# Redesigning a minibinder against Bartonella RimO

The target was ribosomal protein S12 methylthiotransferase RimO, from Bartonella.

Target sequence: MAKQQKISTHLLKKKVGKRLQILIDESQGKIAKGLSQYDAPEIDGVVYISSRLPLRVGEFVIVKIERSDAYDLYGIAV

Starting minibinder: SSIVEKIAEALMRMLESGEVDNMSEDQVQDIHAEAFITFIRNVPESENIRESMKRLMRVLKEFMRKWRAKRAALQQQ

This is the structural model for those sequences.
């Protein structure tokens, strides 16, 4: 288990600094959770998003990834 | 104290001081967005970020609930 978590952490960390297209799955207005369209096999979790504008479920947004952990990504909508 | 605890304390102070009483929903959502940004930029890598993020989401939901309740009470005056 620790080896797979270390591998997942490494793969997700490569996304930091990149811009990904994210489908909004849940929203609290300017904070949301979404799913990556292009990196789904290696991203088992969600992308947490902050935005200058309210986000709607079903919307696609471009997110600059700021942080990662073993499961999830964290970023700011552009 | 953790970054989430510091954010929660700051939000509670804002509620108690009355400084958010006259804000719109949009302005309060800006506070949520700023809290999120503060979190991702300050949470140490040694921390369980996923667990801390879930705690932050609960803190923000509770802040919104309390703000709406206070605003509703003020509008009944």
């Amino acid at each position: 288990m620790a080896k797979q978590q270390k591998i997942s952490t490494h793969l997700l960390k490569k996304k930091v600094g990149k811009r990904l297209q994210i489908l909004i799955d849940e929203s609290q207005g300017k904070i949301a959770k979404g799913l990556s369209q292009y990196d789904a096999p290696e991203i088992d979790g969600v992308v947490y998003i902050s935005s200058r504008l309210p986000l709607r479920v079903g919307e696609f947004v471009i997110v600059k990834i700021e942080r990662s952990d073993a499961y999830d990504l964290y970023g700011i909508a552009v | 104290s953790s970054i989430v605890e510091k954010i929660a304390e700051a939000l509670m102070r804002m509620l108690e001081s009355g400084e958010v009483d006259n804000m719109s929903e949009d302005q309060v959502q800006d506070i949520h967005a700023e809290a999120f940004i503060t979190f991702i930029r300050n949470v140490p890598e040694s921390e369980n970020i996923r667990e801390s993020m879930k705690r932050l989401m609960r803190v923000l939901k509770e802040f919104m609930r309390k703000w709406r309740a206070k605003r509703a009470a003020l509008q009944q005056q």

Every structure and binding outcome described here was computed, not measured in an experiment.

## Ala33→Val and Ile49→Tyr

There was reason to expect weaker binding from Ala33→Val with Ile49→Tyr. In binder helix 2, Ala33's backbone hydrogen bond to target Ser50 gave way to valine packing against Lys30 and Ser50. In helix 3, Tyr49 kept isoleucine's contact with target Tyr74, reached Asp69 and hydrogen-bonded to Arg67. Those gains apparently did not offset the costs, which included binder His32 leaving target Ile31. The starting design remained the reference, the best so far and the basis for the next variant.

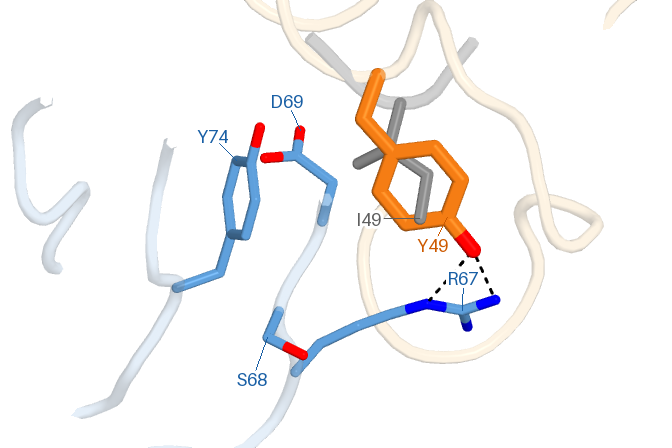
Ile49→Tyr, with the old side chain in gray, the new one in orange, and target residues including Arg67, Asp69 and Tyr74 in blue. Here and below, any dashes link polar atoms that lie close in one sampled model; a bond that most other predictions lack is treated as absent in the text.

## Phe36→Gln

Swapping in Phe36→Gln was predicted to leave a far weaker binder, and the variant was dropped. From helix 2, the phenylalanine ring had rested against Ile31, Tyr48, Ile49 and Ser50 on the target's strands. With glutamine, no reliable bound arrangement emerged. A polar amide was probably a poor substitute on this largely hydrophobic patch.

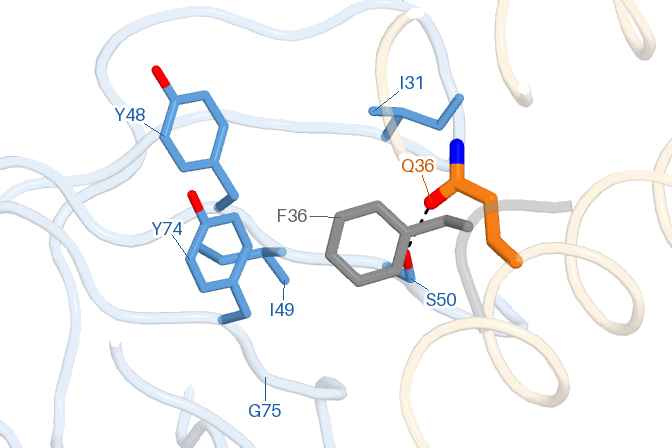
Phe36→Gln beside target Ile31, Tyr48, Ile49 and Ser50.

## Gln29→Met, Arg50→Lys and Met53→His

In the variant with Gln29→Met, Arg50→Lys and Met53→His, the modelled hold was much weaker, so the reference stood. In binder helix 3, Arg50 had made a salt bridge to target Asp72, a backbone hydrogen bond to Asp69 and a contact with Tyr71. Lysine kept the charge but only grazed the target, suggesting that arginine's reach and broad head mattered. His53 still met target Tyr48 and Tyr74, while Met29 largely lost glutamine's contact with target Lys30.

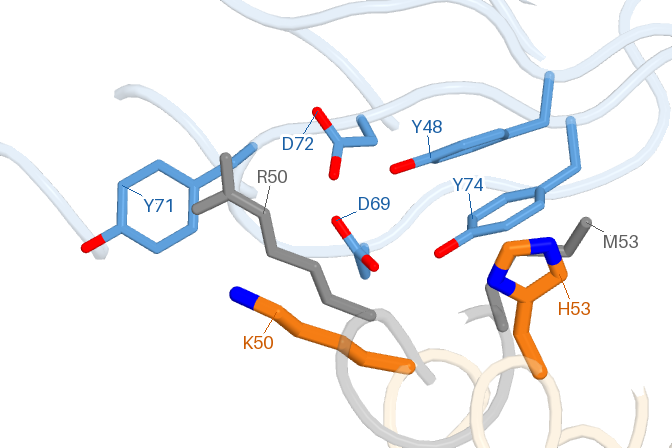
Arg50→Lys and Met53→His near target Tyr48, Asp69, Tyr71, Asp72 and Tyr74.

## Ile49→Leu

The replacement was Ile49→Leu, and its predicted effect was a tighter hold. Isoleucine had touched target Tyr74, whereas leucine also lay against the loop residue Asp69. Leucine branches farther from the backbone and generally suits helices better, which may have improved the fit. Although binder Glu45 lost its salt bridge to target Lys13, this variant became the reference.

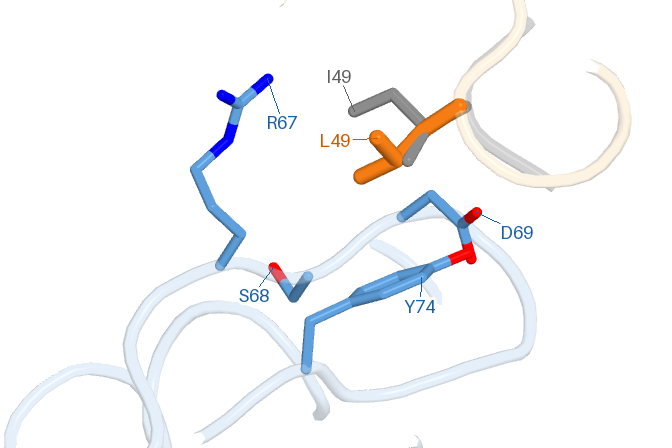
Ile49→Leu beside target Arg67, Asp69 and Tyr74.

## Asp26→Val, Gln29→Leu and Phe36→Ser

What Asp26→Val, Gln29→Leu and Phe36→Ser did, basically, was leave predicted binding about where it was. Binder positions 26 and 30 lost their salt bridges to target Lys30, though Leu29 stayed against it and His32 and Ala33 joined in. Ser36 retained the contact with target Ile31 and hydrogen-bonded to Ser50, perhaps compensating for the missing ring. The replacements were not kept.

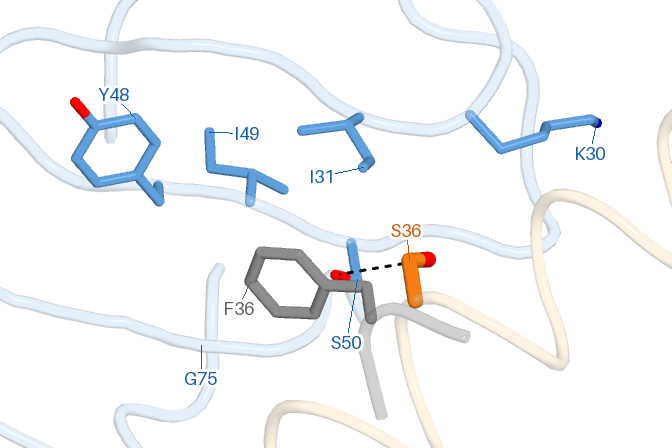
Phe36→Ser with target Lys30, Ile31, Tyr48 and Ser50.

## Asp30→Ser, Phe36→Met and Glu45→Trp

There was reason to expect little difference in binding from Asp30→Ser, Phe36→Met and Glu45→Trp, and the reference stayed. Ser30 offered target Lys30 a hydrogen bond in place of a salt bridge, and Met36 covered only target Ile31 and Ser50. In possible compensation, Trp45 in the binder's loop leaned on target Arg67, which glutamate had only brushed, and binder Arg41 paired with target Glu66.

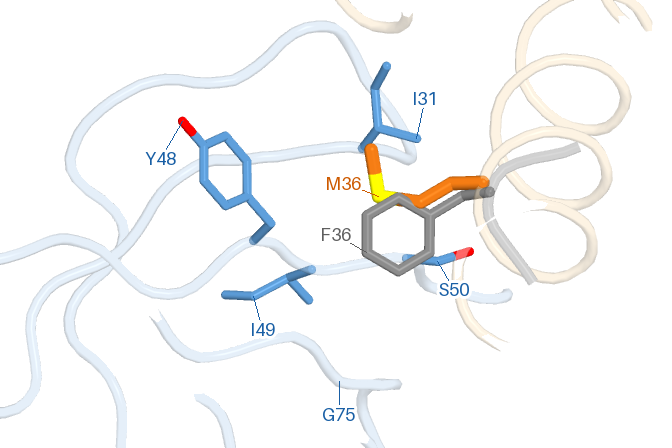
Phe36→Met beside target Ile31, Tyr48, Ile49 and Ser50.

## Asp26→Asn, Phe36→Glu and Val43→Ala

Introducing Asp26→Asn, Phe36→Glu and Val43→Ala gave a far weaker binder in the predictions, and the variant was discarded. It could not be placed reliably on the target, so its contacts were unknown. A charge facing the hydrophobic patch around target Ile31 was a plausible cause. However, Asn26 also removed a charged partner for target Lys30, and Ala43 altered a position whose backbone had bonded to target Arg67.

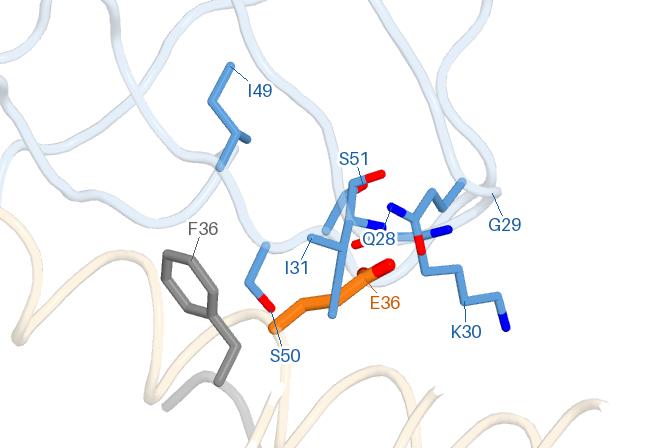
Phe36→Glu, overlaid on the reference's pose, near target Ile31, Ile49 and Ser50.

## Leu49→Thr

In the Leu49→Thr variant, the computed hold was weaker, so leucine stayed. Threonine touched the same target residues, Asp69 and Tyr74, and the binder's loop even gained contacts with target Arg67. The contacts therefore did not explain the decline. A shorter, more polar side chain may simply have filled the space less well.

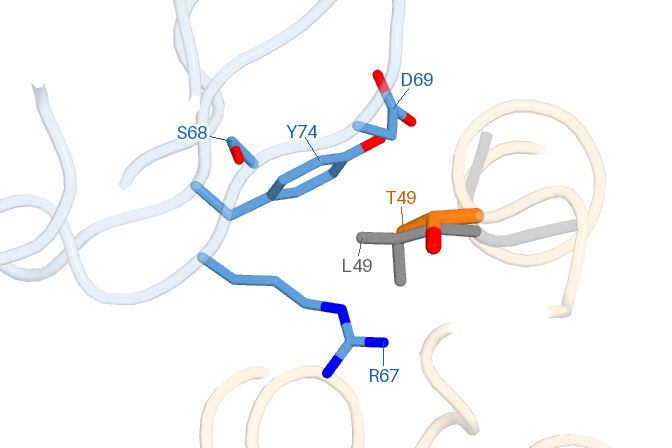
Leu49→Thr next to target Arg67, Asp69 and Tyr74.

## Phe36→Leu and Leu49→Met

The replacements were Phe36→Leu and Leu49→Met, and the modelled effect was a tighter hold. Leu36 gave up target Tyr48 but kept Ile31, Ile49 and Ser50. The longer, flexible Met49 added target Arg67 to Asp69 and Tyr74. Elsewhere, binder Ile37 reached target Ser50, and binder Arg41 formed a salt bridge with target Glu66. Neither replacement could be credited alone, and both entered the new reference.

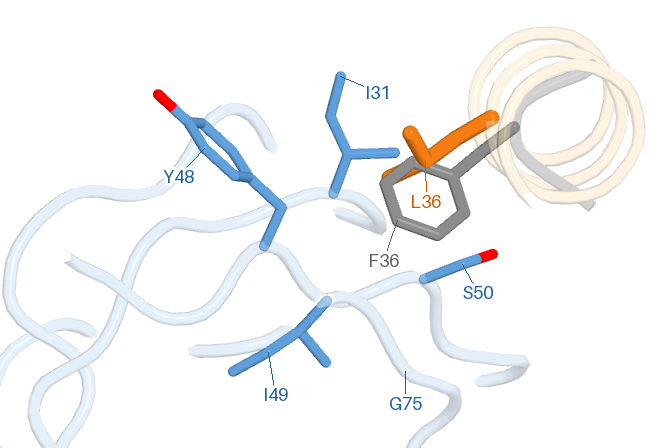
Phe36→Leu with target Ile31, Tyr48, Ile49 and Ser50.

## Asp26→His, Asp30→Glu and Val43→Thr

What Asp26→His, Asp30→Glu and Val43→Thr did was reduce predicted binding, and none was kept. Glu30 preserved the salt bridge to target Lys30, and Thr43 preserved the backbone hydrogen bond to target Arg67. The clearest loss was at binder position 26, where histidine only skimmed target Lys30 and Pro54. The missing salt bridge may have contributed, although an earlier variant with Val26 had tolerated its absence.

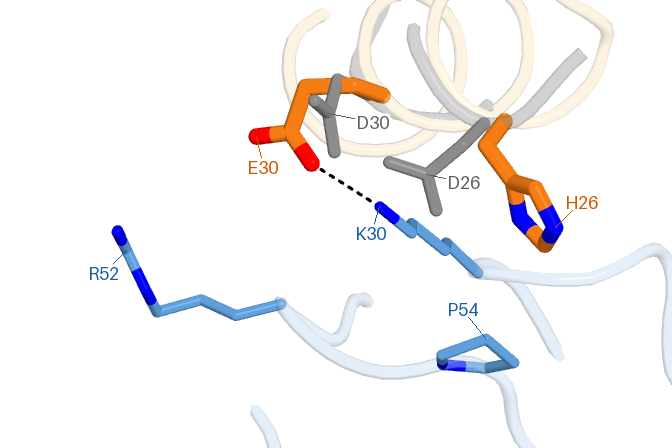
Asp30→Glu and Asp26→His near target Lys30, Arg52 and Pro54.

## Gln29→Glu and Met53→Tyr

There was reason to expect much weaker binding from Gln29→Glu with Met53→Tyr. Binder Gln29 had rested on target Lys30, and Met53 on target Tyr48 and Tyr74, but this variant yielded no dependable complex. A rigid ring may have crowded the two tyrosines where methionine could bend, though the new charge at position 29 could also have mattered. The reference was retained.

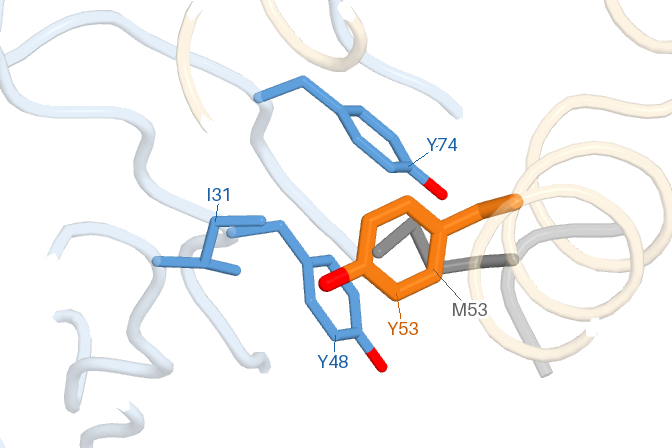
Met53→Tyr beside target Ile31, Tyr48 and Tyr74.

## Ile37→Ala, Arg41→Ala and Met49→Gln

Swapping in Ile37→Ala, Arg41→Ala and Met49→Gln was predicted to leave a far weaker binder. Its placement was uncertain, and it was set aside. The alanines removed side chains that had contacted target Ser50 and Ile76 and paired with Glu66, while glutamine put a polar group where methionine had met target Tyr74. Any of these could have been responsible.

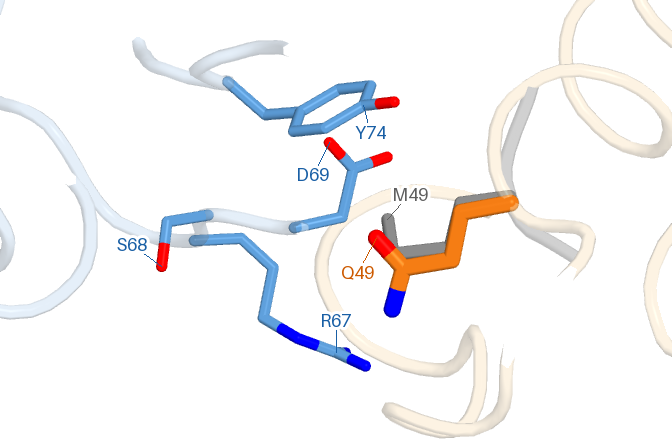
Met49→Gln, overlaid on the reference's pose, with target Arg67, Asp69 and Tyr74.

## His32→Gln, Val43→His and Met64→Lys

In the variant with His32→Gln, Val43→His and Met64→Lys, the predicted hold was stronger, making it the new reference. Gln32 maintained the contact with target Ile31, and His43 the backbone hydrogen bond to target Arg67. In helix 3, where Met64 had lacked a lasting partner, lysine hydrogen-bonded to the backbone of target Gln28. That was the visible gain, but it was not necessarily the cause.

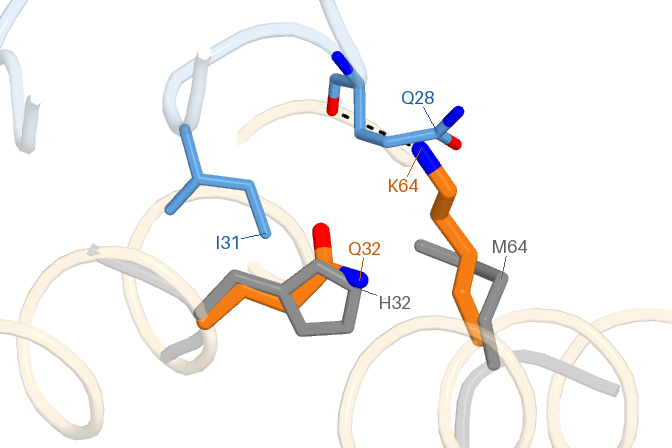
His32→Gln and Met64→Lys with target Gln28 and Ile31.

## Lys64→Tyr

The replacement was Lys64→Tyr, and the computed hold came out about the same. Tyrosine lost the hydrogen bond to target Gln28 and found no consistent contact of its own. This suggested that the bond contributed little and was unlikely to explain the preceding improvement by itself. Lys64 stayed in the reference.

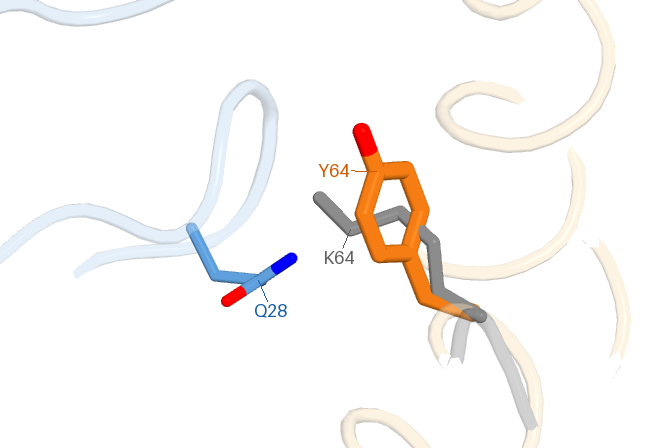
Lys64→Tyr near target Gln28.

## Gln32→Val, Ala33→Thr and Lys64→Val

What Gln32→Val, Ala33→Thr and Lys64→Val did was sharply reduce expected binding, so they were dropped. The original residues had engaged target Ile31, Ser50 and Gln28 respectively, but the variant had no convincing position on the target. All three new side chains branch close to the backbone, which may have strained the helices or crowded the approach to target Ser50.

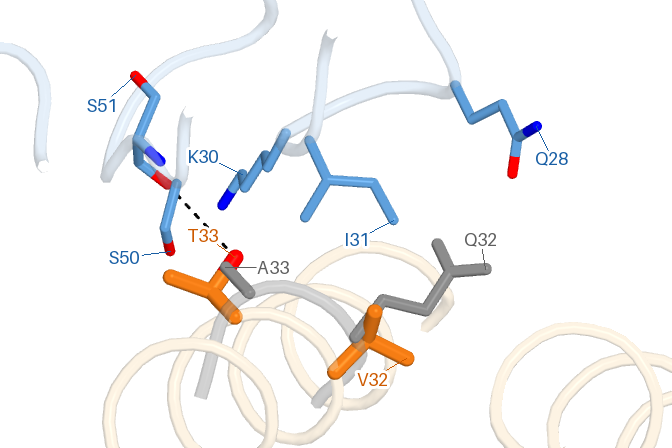
Ala33→Thr and Gln32→Val beside target Lys30, Ile31 and Ser50.

## Leu36→Phe, His43→Val and Met49→Ile

There was reason to expect weaker binding from Leu36→Phe, His43→Val and Met49→Ile, which restored three starting residues. Phe36 touched more of the target's strands than leucine, and Val43 kept the backbone bond. However, binder Ile49 reached only target Tyr74, while binder Gln32 and Ile37 lost target Ile31 and Ser50 respectively. The ring's wider coverage apparently could not make up for this, and the reference stood.

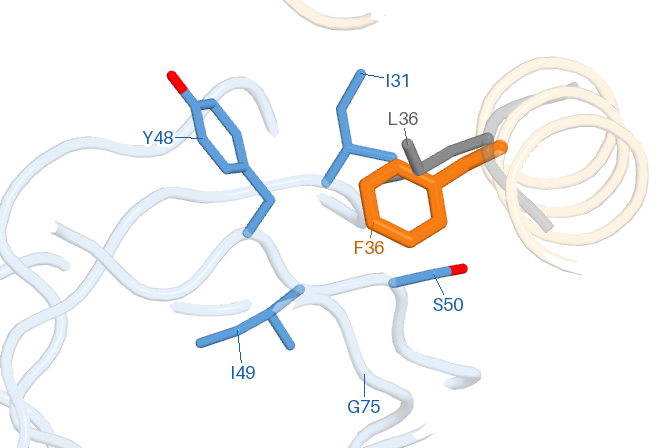
Leu36→Phe next to target Ile31, Tyr48, Ile49 and Ser50.

## Asp30→Ser, Leu36→Ala and Glu45→Ser

Introducing Asp30→Ser, Leu36→Ala and Glu45→Ser left a much weaker binder in the modelling, and the variant was not kept. Alanine hardly reached target Ile31 and Ser50, which leucine had covered. The serines gave up salt bridges to target Lys30 and Arg67, though Ser30 made a hydrogen bond instead. Ser30 had been tolerated alongside Met36 and Trp45, so shrinking the other two side chains was the likelier problem.

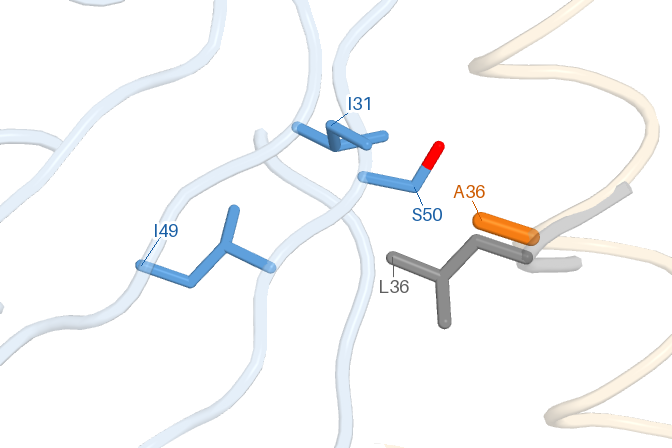
Leu36→Ala with target Ile31, Ile49 and Ser50.

## His43→Ile and Gln76→Asn

In the variant with His43→Ile and Gln76→Asn, the predicted hold was essentially unchanged, and the reference stayed. Binder position 43 still bonded to target Arg67 through the backbone, which probably explained why such a different side chain was tolerated. Position 76, near the binder's end, had no lasting contact with either residue.

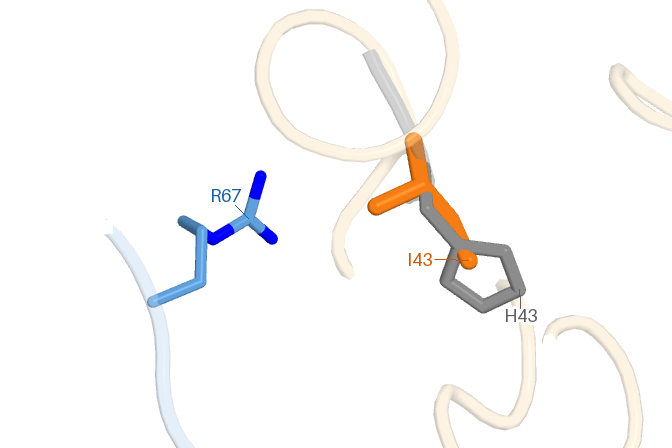
His43→Ile beside target Arg67.

## Leu36→Asn, Pro44→Asp and Arg50→Met

The replacements were Leu36→Asn, Pro44→Asp and Arg50→Met, and the computed effect was a far looser hold, with no trustworthy bound structure. Asparagine brought a polar amide to the position facing target Ile31, and methionine could not reproduce arginine's salt bridge to target Asp72. Pro44 had only brushed target Arg67, but may have stiffened the binder's loop. These effects could not be separated, and the variant was dropped.

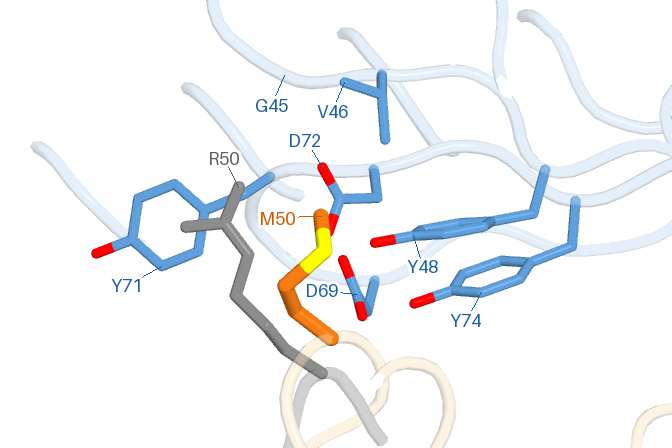
Arg50→Met, overlaid on the reference's pose, near target Asp69, Tyr71, Asp72 and Tyr74.

## The final design

The best design was the reference established by His32→Gln, Val43→His and Met64→Lys. It also carried Phe36→Leu and Ile49→Met, the latter reached by way of leucine. It was predicted to bind far better than the starting design, with a confidently modelled interface.

Final sequence: SSIVEKIAEALMRMLESGEVDNMSEDQVQDIQAEALITFIRNHPESENMRESMKRLMRVLKEFKRKWRAKRAALQQQ

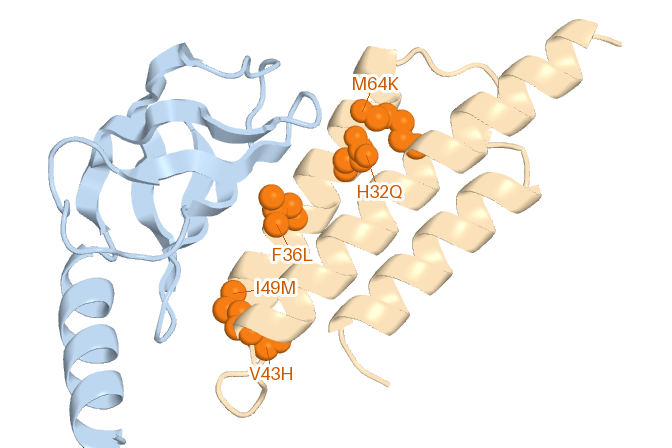
The whole final complex, with the target in pale blue, the binder in pale orange and side chains that differ from the start as orange spheres.

## What this target wants from a binder

The predictions favored a hydrophobic centre built from binder helices 2 and 3. Leu36, Met57 and Leu60 gathered around target Ile31, while binder Ile40, Met49 and Met53 covered target Tyr74, and binder Ile37 met target Ser50 and Ile76. Position 49 gave the cleanest lesson: leucine outperformed both isoleucine and threonine, and methionine did better still when paired with Leu36.

At binder position 36, the predictions generally favored a sizeable nonpolar side chain. Glutamine alone was very damaging, and glutamate, asparagine and alanine all appeared in much poorer variants. Serine, which hydrogen-bonded to target Ser50, was a tolerated exception in one combination.

Around this centre, the favored design matched charges: binder Asp26 and Asp30 with target Lys30, binder Arg41 with target Glu66, binder Glu45 with target Arg67, and binder Arg50 with target Asp72. The Lys30 bridges could sometimes be traded for other contacts, whereas both variants lacking Arg50 fared far worse. Positions 43 and 64 allowed more freedom.

On the less certain evidence of combined replacements, the predictions argued against losing Arg50, putting a ring at position 53, trimming positions 37 and 41 to alanine, or placing valine or threonine at position 33.